# Side-chain replacements in a minibinder against a DUF6129 protein

The target was a bacterial DUF6129 domain-containing protein.

Target sequence: MITPELLATVAAAARQDPSAAALRQGFGTLHFTECSEDDISPRYRPALDIDTHLLYLISGASGHCLELTNDPAIATGILIAAKADDE

Starting binder sequence: SEELKVDLRVRRDGDYYTLLFEVTDKKGNESMFIFEEPIESESIEFLERLIRESLKELIEIYRKEGRDVKLVVKVVPDDGGFNPPVKVDN

A model of the two together, with the target as the first chain:
């Protein structure tokens, strides 16, 4: 479960330092991974936009497998996607 | 068993491979799974082993949901250049 309040708190931290490593230190109960926006299927909608990055929800599907989700009730982490350069 | 289409993209992120699996069922529902694996060898055989192990984990994920699946995998190019010549047995 990732509530809107928790997501907003993560977003505030990510605006300061969007790296997965830094966010893991501040939010040890959440999973973090990172990629480019270009890697994400358009069917997934970002849960939040922090200008330089998009935050997507992920769930822990197995020991080290992460699954993208649009459902905050099952979410256990956040994927930090760098926005793609247009040119 | 239920046959699922899988598009696999392989990236190298520093000392890690990132394996991105996009899985599509017959109804057109799509799921996306990500594995981040440390690079312990530069060989193609190591990467192919990581892919096989990751596919076994995906099958287990579906089995825990009560689904017996067969994954039909296609390795698709990832824009930006790291496209290793891996082969996946279906």
């Amino acid at each position: 479960m990732i509530t809107p309040e928790l997501l907003a708190t993560v977003a505030a931290a990510a605006r300061q330092d969007p790296s997965a490593a830094a966010l893991r230190q501040g939010f040890g109960t959440l999973h973090f991974t990172e990629c480019s926006e270009d890697d994400i299927s358009p069917r997934y909608r970002p849960a939040l936009d922090i200008d330089t990055h998009l935050l997507y929800l992920i769930s822990g599907a197995s020991g080290h497998c992460l699954e993208l989700t649009n459902d905050p009730a099952i979410a256990t982490g956040i994927l930090i996607a760098a926005k793609a350069d247009d040119e | 068993s239920e046959e699922l289409k899988v598009d696999l993209r392989v990236r190298r992120d520093g000392d890690y491979y990132t394996l991105l699996f996009e899985v599509t069922d017959k109804k057109g529902n799509e799921s996306m799974f990500i594995f981040e694996e440390p690079i312990e060898s530069e060989s193609i055989e190591f990467l192919e082993r990581l892919i096989r192990e990751s596919l076994k984990e995906l099958i287990e994920i579906y089995r825990k949901e009560g689904r017996d699946v067969k994954l039909v995998v296609k390795v698709v190019p990832d824009d930006g250049g790291f496209n290793p010549p891996v082969k996946v047995d279906n």

All structures and binding changes were computed rather than measured, reflecting how a structure prediction model judged each variant's interface.

## Design 1: E30Y and I61W

The starting binder, the first template, received two replacements, E30Y and I61W. On strand 3, E30 had formed a salt bridge with target R43, while I61 on helix 1 had rested against target A61, S62 and C65. Predicted affinity was lower than the template's. The variant could not be placed reliably on the target, and neither replacement could be blamed alone.

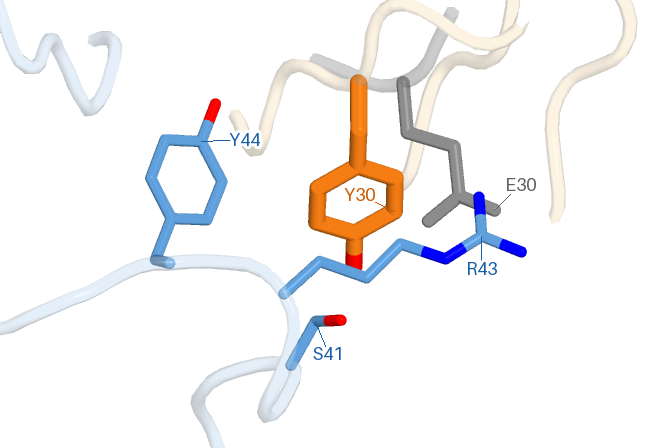
E30Y is shown with the old side chain gray, the new one orange, and target S41, R43 and Y44 blue. Only one of the repeated predictions is pictured each time, with dashes for its possible hydrogen bonds; a bond that most other predictions lack is treated as absent in the text.

## Design 2: R9E

R9E reversed a charge on strand 1, where the arginine had only grazed target D38 and D39. The computed binding was essentially unchanged. E9 lay near the like charge of target D39, but this position was probably too peripheral for repulsion to matter. The template was kept.

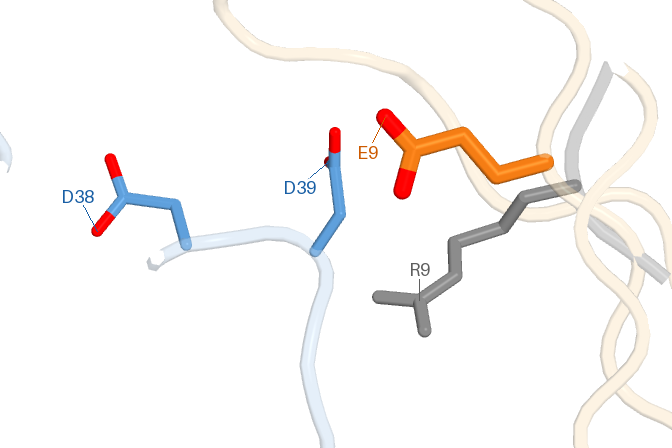
R9E is shown beside target D38 and D39.

## Design 3: E22W and F33M

E22W replaced a strand 2 glutamate that had hydrogen-bonded to target S41 and paired with target R43. F33M replaced a strand 3 ring lying against target A61, C65 and E67. Modelled binding was weaker, and both were dropped. No dependable arrangement of the complex emerged, so contacts could not explain the loss.

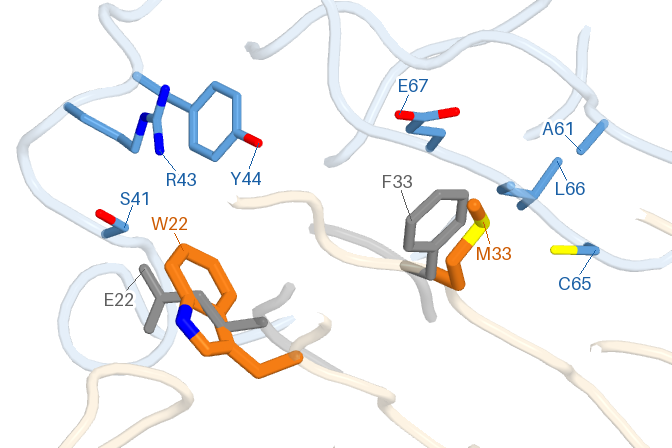
F33M and E22W appear with target S41, R43, Y44, A61, C65, L66 and E67.

## Design 4: D13N

D13N neutralized a strand 1 aspartate that had no consistent contact with the target. In the prediction, it boosted binding greatly, and this design became the template. N13 only brushed target E34, while binder I34 and E57 lost contacts with target L68 and S62, respectively. Contacts hardly explained the gain, though removing a negative charge near target E34 may have relieved repulsion.

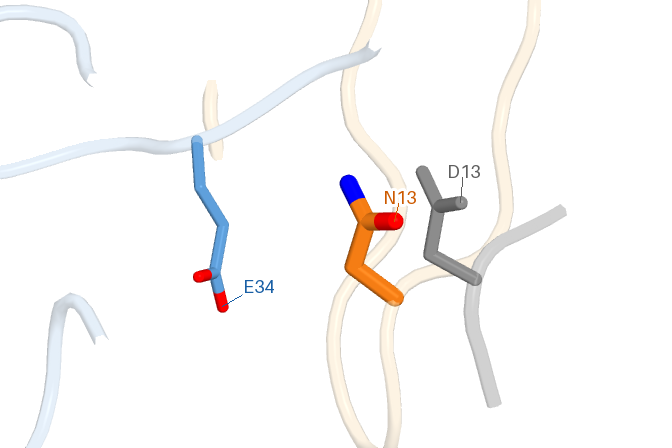
D13N is shown beside target E34.

## Design 5: F33K

F33K put lysine in place of the strand 3 ring covering target A61, C65 and E67. Expected affinity went down sharply, so F33 stayed. K33 formed a salt bridge with target E67 but no longer reached target A61. The charge pair apparently could not substitute for a broad hydrophobic surface.

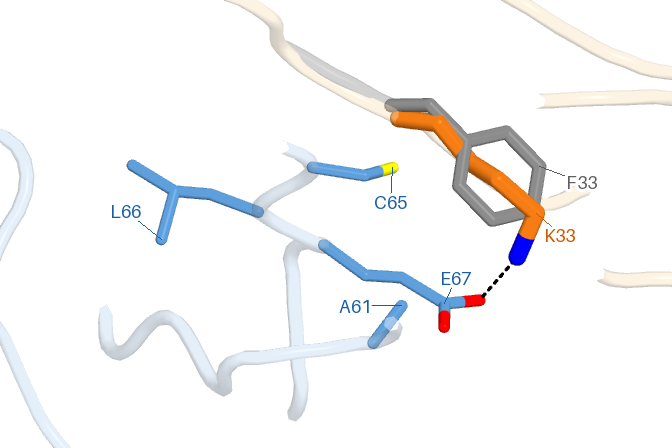
F33K appears with target A61, C65, L66 and E67.

## Design 6: D78S

D78S replaced a binder loop aspartate that lacked a lasting target partner. It was a predicted improvement and joined the template. S78 hydrogen-bonded to target D39, and binder N13 gained a hydrogen bond to the backbone of target E34. A small neutral donor probably suited this acidic patch better than another carboxylate.

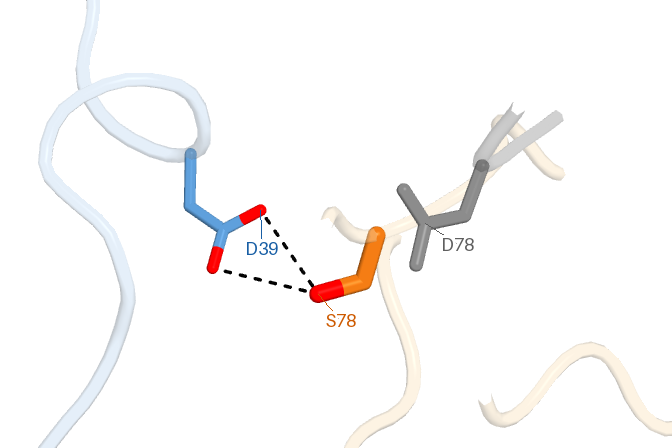
D78S is shown beside target D39.

## Design 7: E36D and I61V

E36D and I61V shortened two side chains. On strand 3, E36 had bonded with target R24 and T33, and on helix 1, I61 had touched target S62 and C65. Predicted affinity was higher than the template's, and both were carried forward.

D36 gave up the salt bridge to target R24 but nestled against target T33, keeping that hydrogen bond. V61 met target A61 and C65, and binder E37 and E57 settled against target H64. The shorter residues may have allowed a closer fit, although their contributions could not be separated.

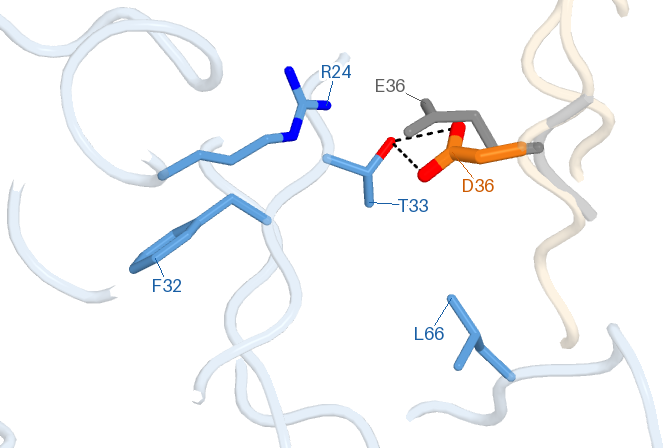
E36D appears with target R24, F32, T33 and L66.

## Design 8: E30D

E30D shortened the strand 3 glutamate paired with target R43. No appreciable change in binding was computed, and E30 stayed. D30 preserved the salt bridge and added a hydrogen bond to target S41, suggesting that either acid could serve here.

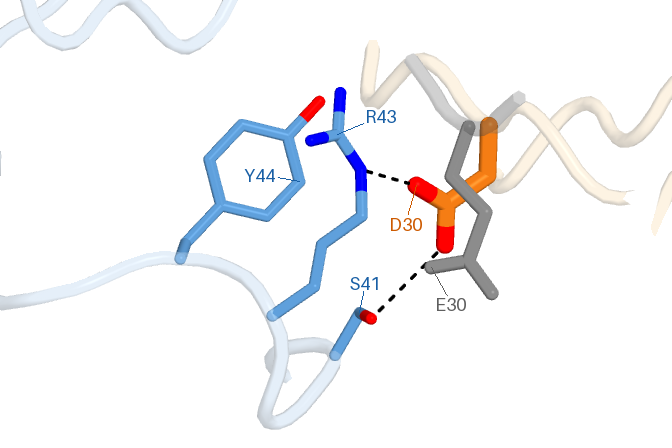
E30D appears with target S41, R43 and Y44.

## Design 9: F33V

F33V placed a small branched residue on strand 3, where the ring had spanned target A61, C65 and E67. Modelled binding was much weaker, and the template stood. V33 scarcely reached the target, and binder V61 lost touch with target A61. Taken with F33K, this suggested that the site needed size as well as hydrophobicity.

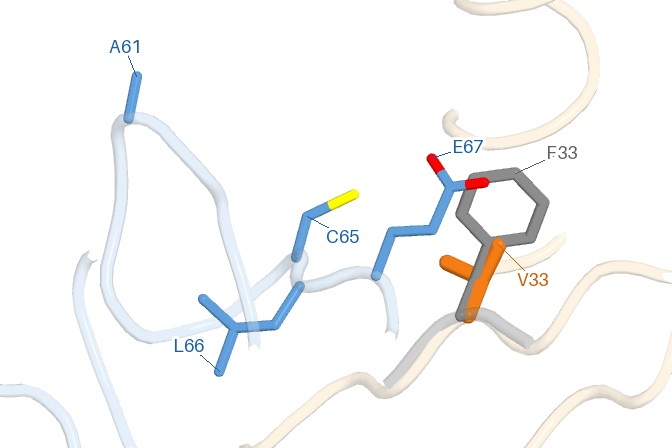
F33V appears with target A61, C65, L66 and E67.

## Design 10: E22S and I34F

E22S trimmed a strand 2 residue that by now only skimmed target S41 and Y44. I34F enlarged a strand 3 residue that touched target L66 and paired with its backbone. Together they compromised predicted binding and were set aside.

F34 kept the backbone bond and reached target T33, I58, L66 and L68, but S22 found no partner, and binder E30 lost its salt bridge to target R43. That loss may have outweighed the added packing, though neither replacement was tested alone.

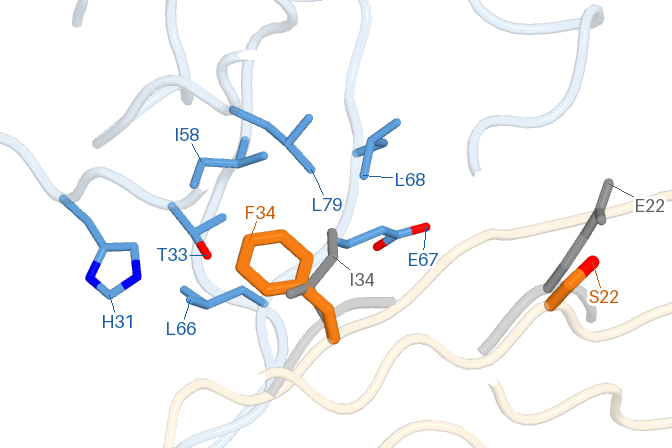
I34F and E22S appear with target residues including T33, I58, L66 and L68.

## Design 11: L58F

L58F enlarged a helix 1 leucine in marginal contact with target C65. Expected affinity went down steeply, so L58 remained. F58 made no persistent target contact, and hydrogen bonds from binder K64 to target S62 and binder D79 to target D39 disappeared. The ring perhaps disturbed the binder's own packing.

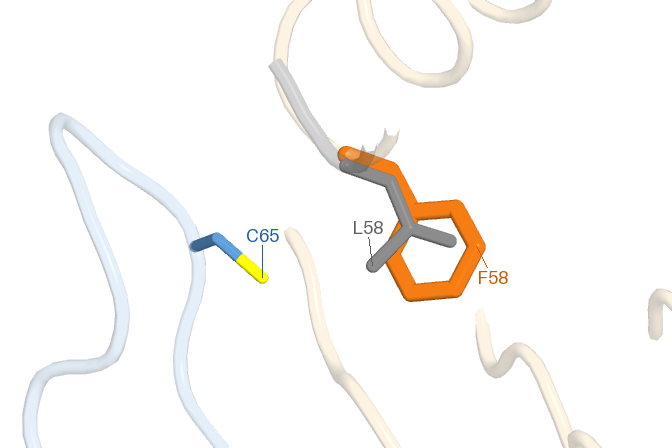
L58F is shown beside target C65.

## Design 12: L20H

L20H introduced a polar ring on strand 2, where leucine had leaned on target D39. The prediction was a large impairment, and the leucine was retained. H20 lay against target C35 instead. Partly burying histidine without a hydrogen bond to the target may have been costly.

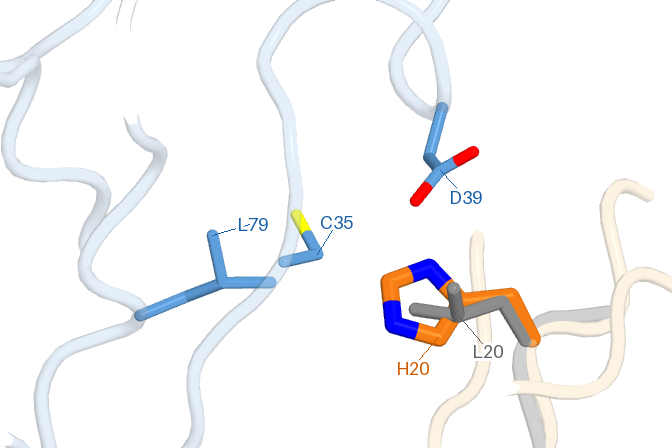
L20H appears with target C35, D39 and L79.

## Design 13: N13Q

N13Q lengthened the strand 1 amide that hydrogen-bonded to the backbone of target E34. Predicted affinity fell below the template's, so N13 stayed. Q13 still touched target E34 but lost the bond, suggesting that length mattered alongside neutrality.

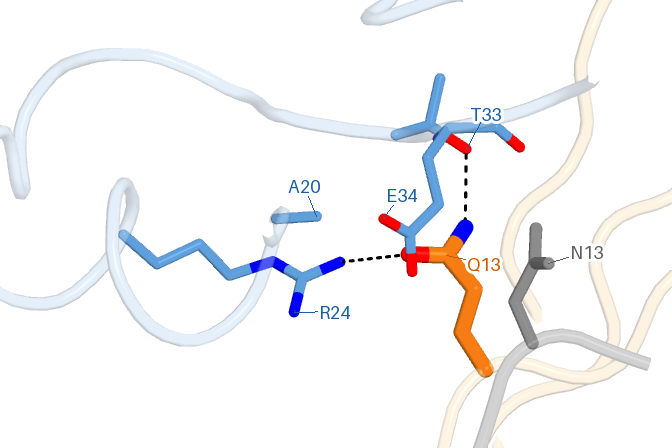
N13Q appears with target A20, R24, T33 and E34.

## Design 14: D36S

D36S removed the strand 3 carboxylate bonded to target T33. The computed change in binding was a decrease, and D36 was kept. S36 made only glancing contact with target R24 and T33, and binder N13 lost its bond to target E34. Serine was probably too short to secure this part of the interface.

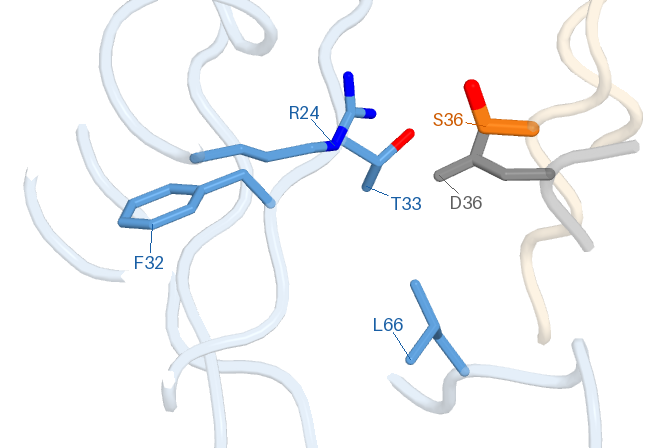
D36S appears with target R24, F32, T33 and L66.

## Design 15: R11M

R11M replaced a strand 1 arginine that touched target C35 and formed a salt bridge with target D39. Modelled binding was about the same, leaving the template unchanged. M11 still met target C35, while binder R9 took over the pairing with target D39, which may have compensated.

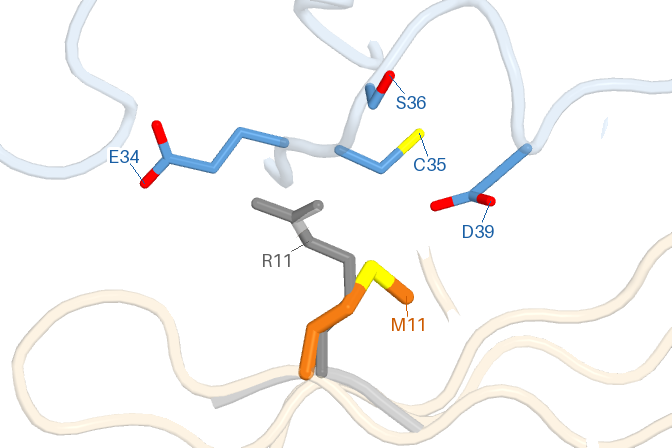
R11M appears with target E34, C35, S36 and D39.

## Design 16: E57D

E57D shortened the helix 1 glutamate that lay against target H64 and hydrogen-bonded to its backbone. The model indicated compromised binding, so E57 remained. D57 held no stable target contact, and binder E37 also lost its packing against target H64. Glutamate's extra reach seemed necessary.

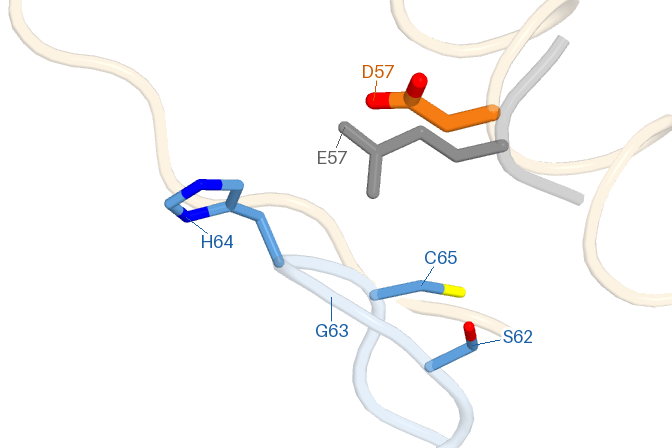
E57D appears with target S62, G63, H64 and C65.

## Design 17: S78Q and D79E

S78Q and D79E lengthened neighboring binder loop residues. S78 had hydrogen-bonded to target D39, and D79 to target S36 and, through its backbone, target D39. Expected affinity went down, and the pair was discarded. Neither new residue engaged the target steadily. The loop possibly fitted only with short side chains, but either replacement could have been responsible.

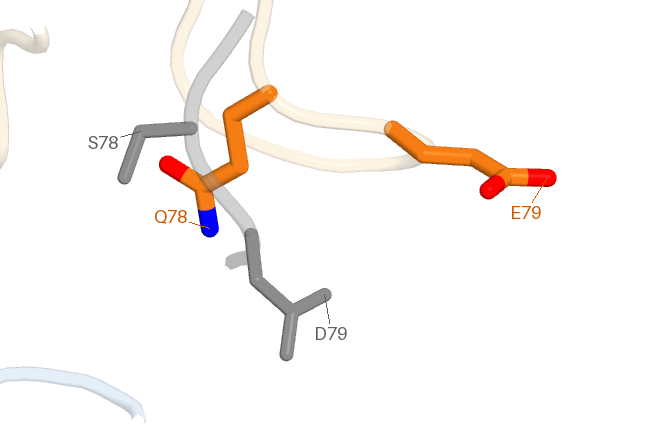
D79E and S78Q are shown with the old binder overlaid on the new pose and no target residue near enough to draw.

## What the target wanted from a binder

Design 7 was the best overall, carrying D13N, E36D, I61V and D78S, and was predicted to bind far better than the start.

Final binder sequence: SEELKVDLRVRRNGDYYTLLFEVTDKKGNESMFIFDEPIESESIEFLERLIRESLKELIEVYRKEGRDVKLVVKVVPSDGGFNPPVKVDN

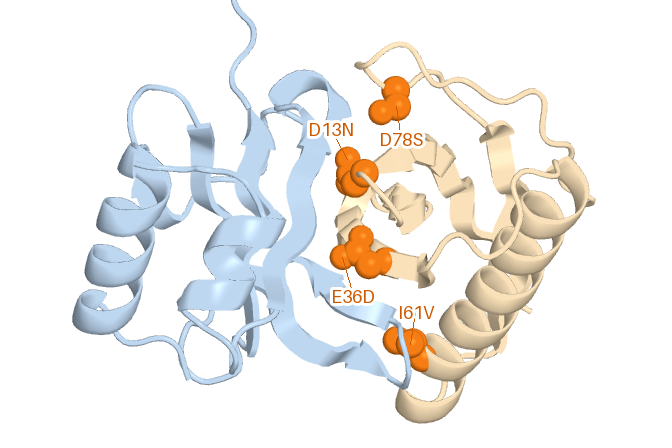
The final complex is shown with the target pale blue, the binder pale orange and side chains differing from the start as orange spheres.

The predictions favored an interface built on binder strand 3, where M32 and I34 paired with the backbone of target L68 and L66. On that strand they preferred phenylalanine at 33 over target A61, C65 and E67, an acid at 30 facing target R43, and aspartate over serine at 36 beside target T33. On helix 1 they favored glutamate at 57 to reach target H64 and leucine at 58. Valine at 61 was supported only in combination with D36.

Around the target's acidic E34 and D39, the predictions favored short, neutral hydrogen-bonding residues, with asparagine at binder position 13 and serine at 78, alongside leucine at 20. Binder positions 9 and 11 each tolerated losing their arginine.

The predictions argued against aspartate at binder position 13 or 78, loss of the ring at 33, histidine at 20, phenylalanine at 58, a shorter acid at 57, and longer side chains at 13 or at 78 and 79 together.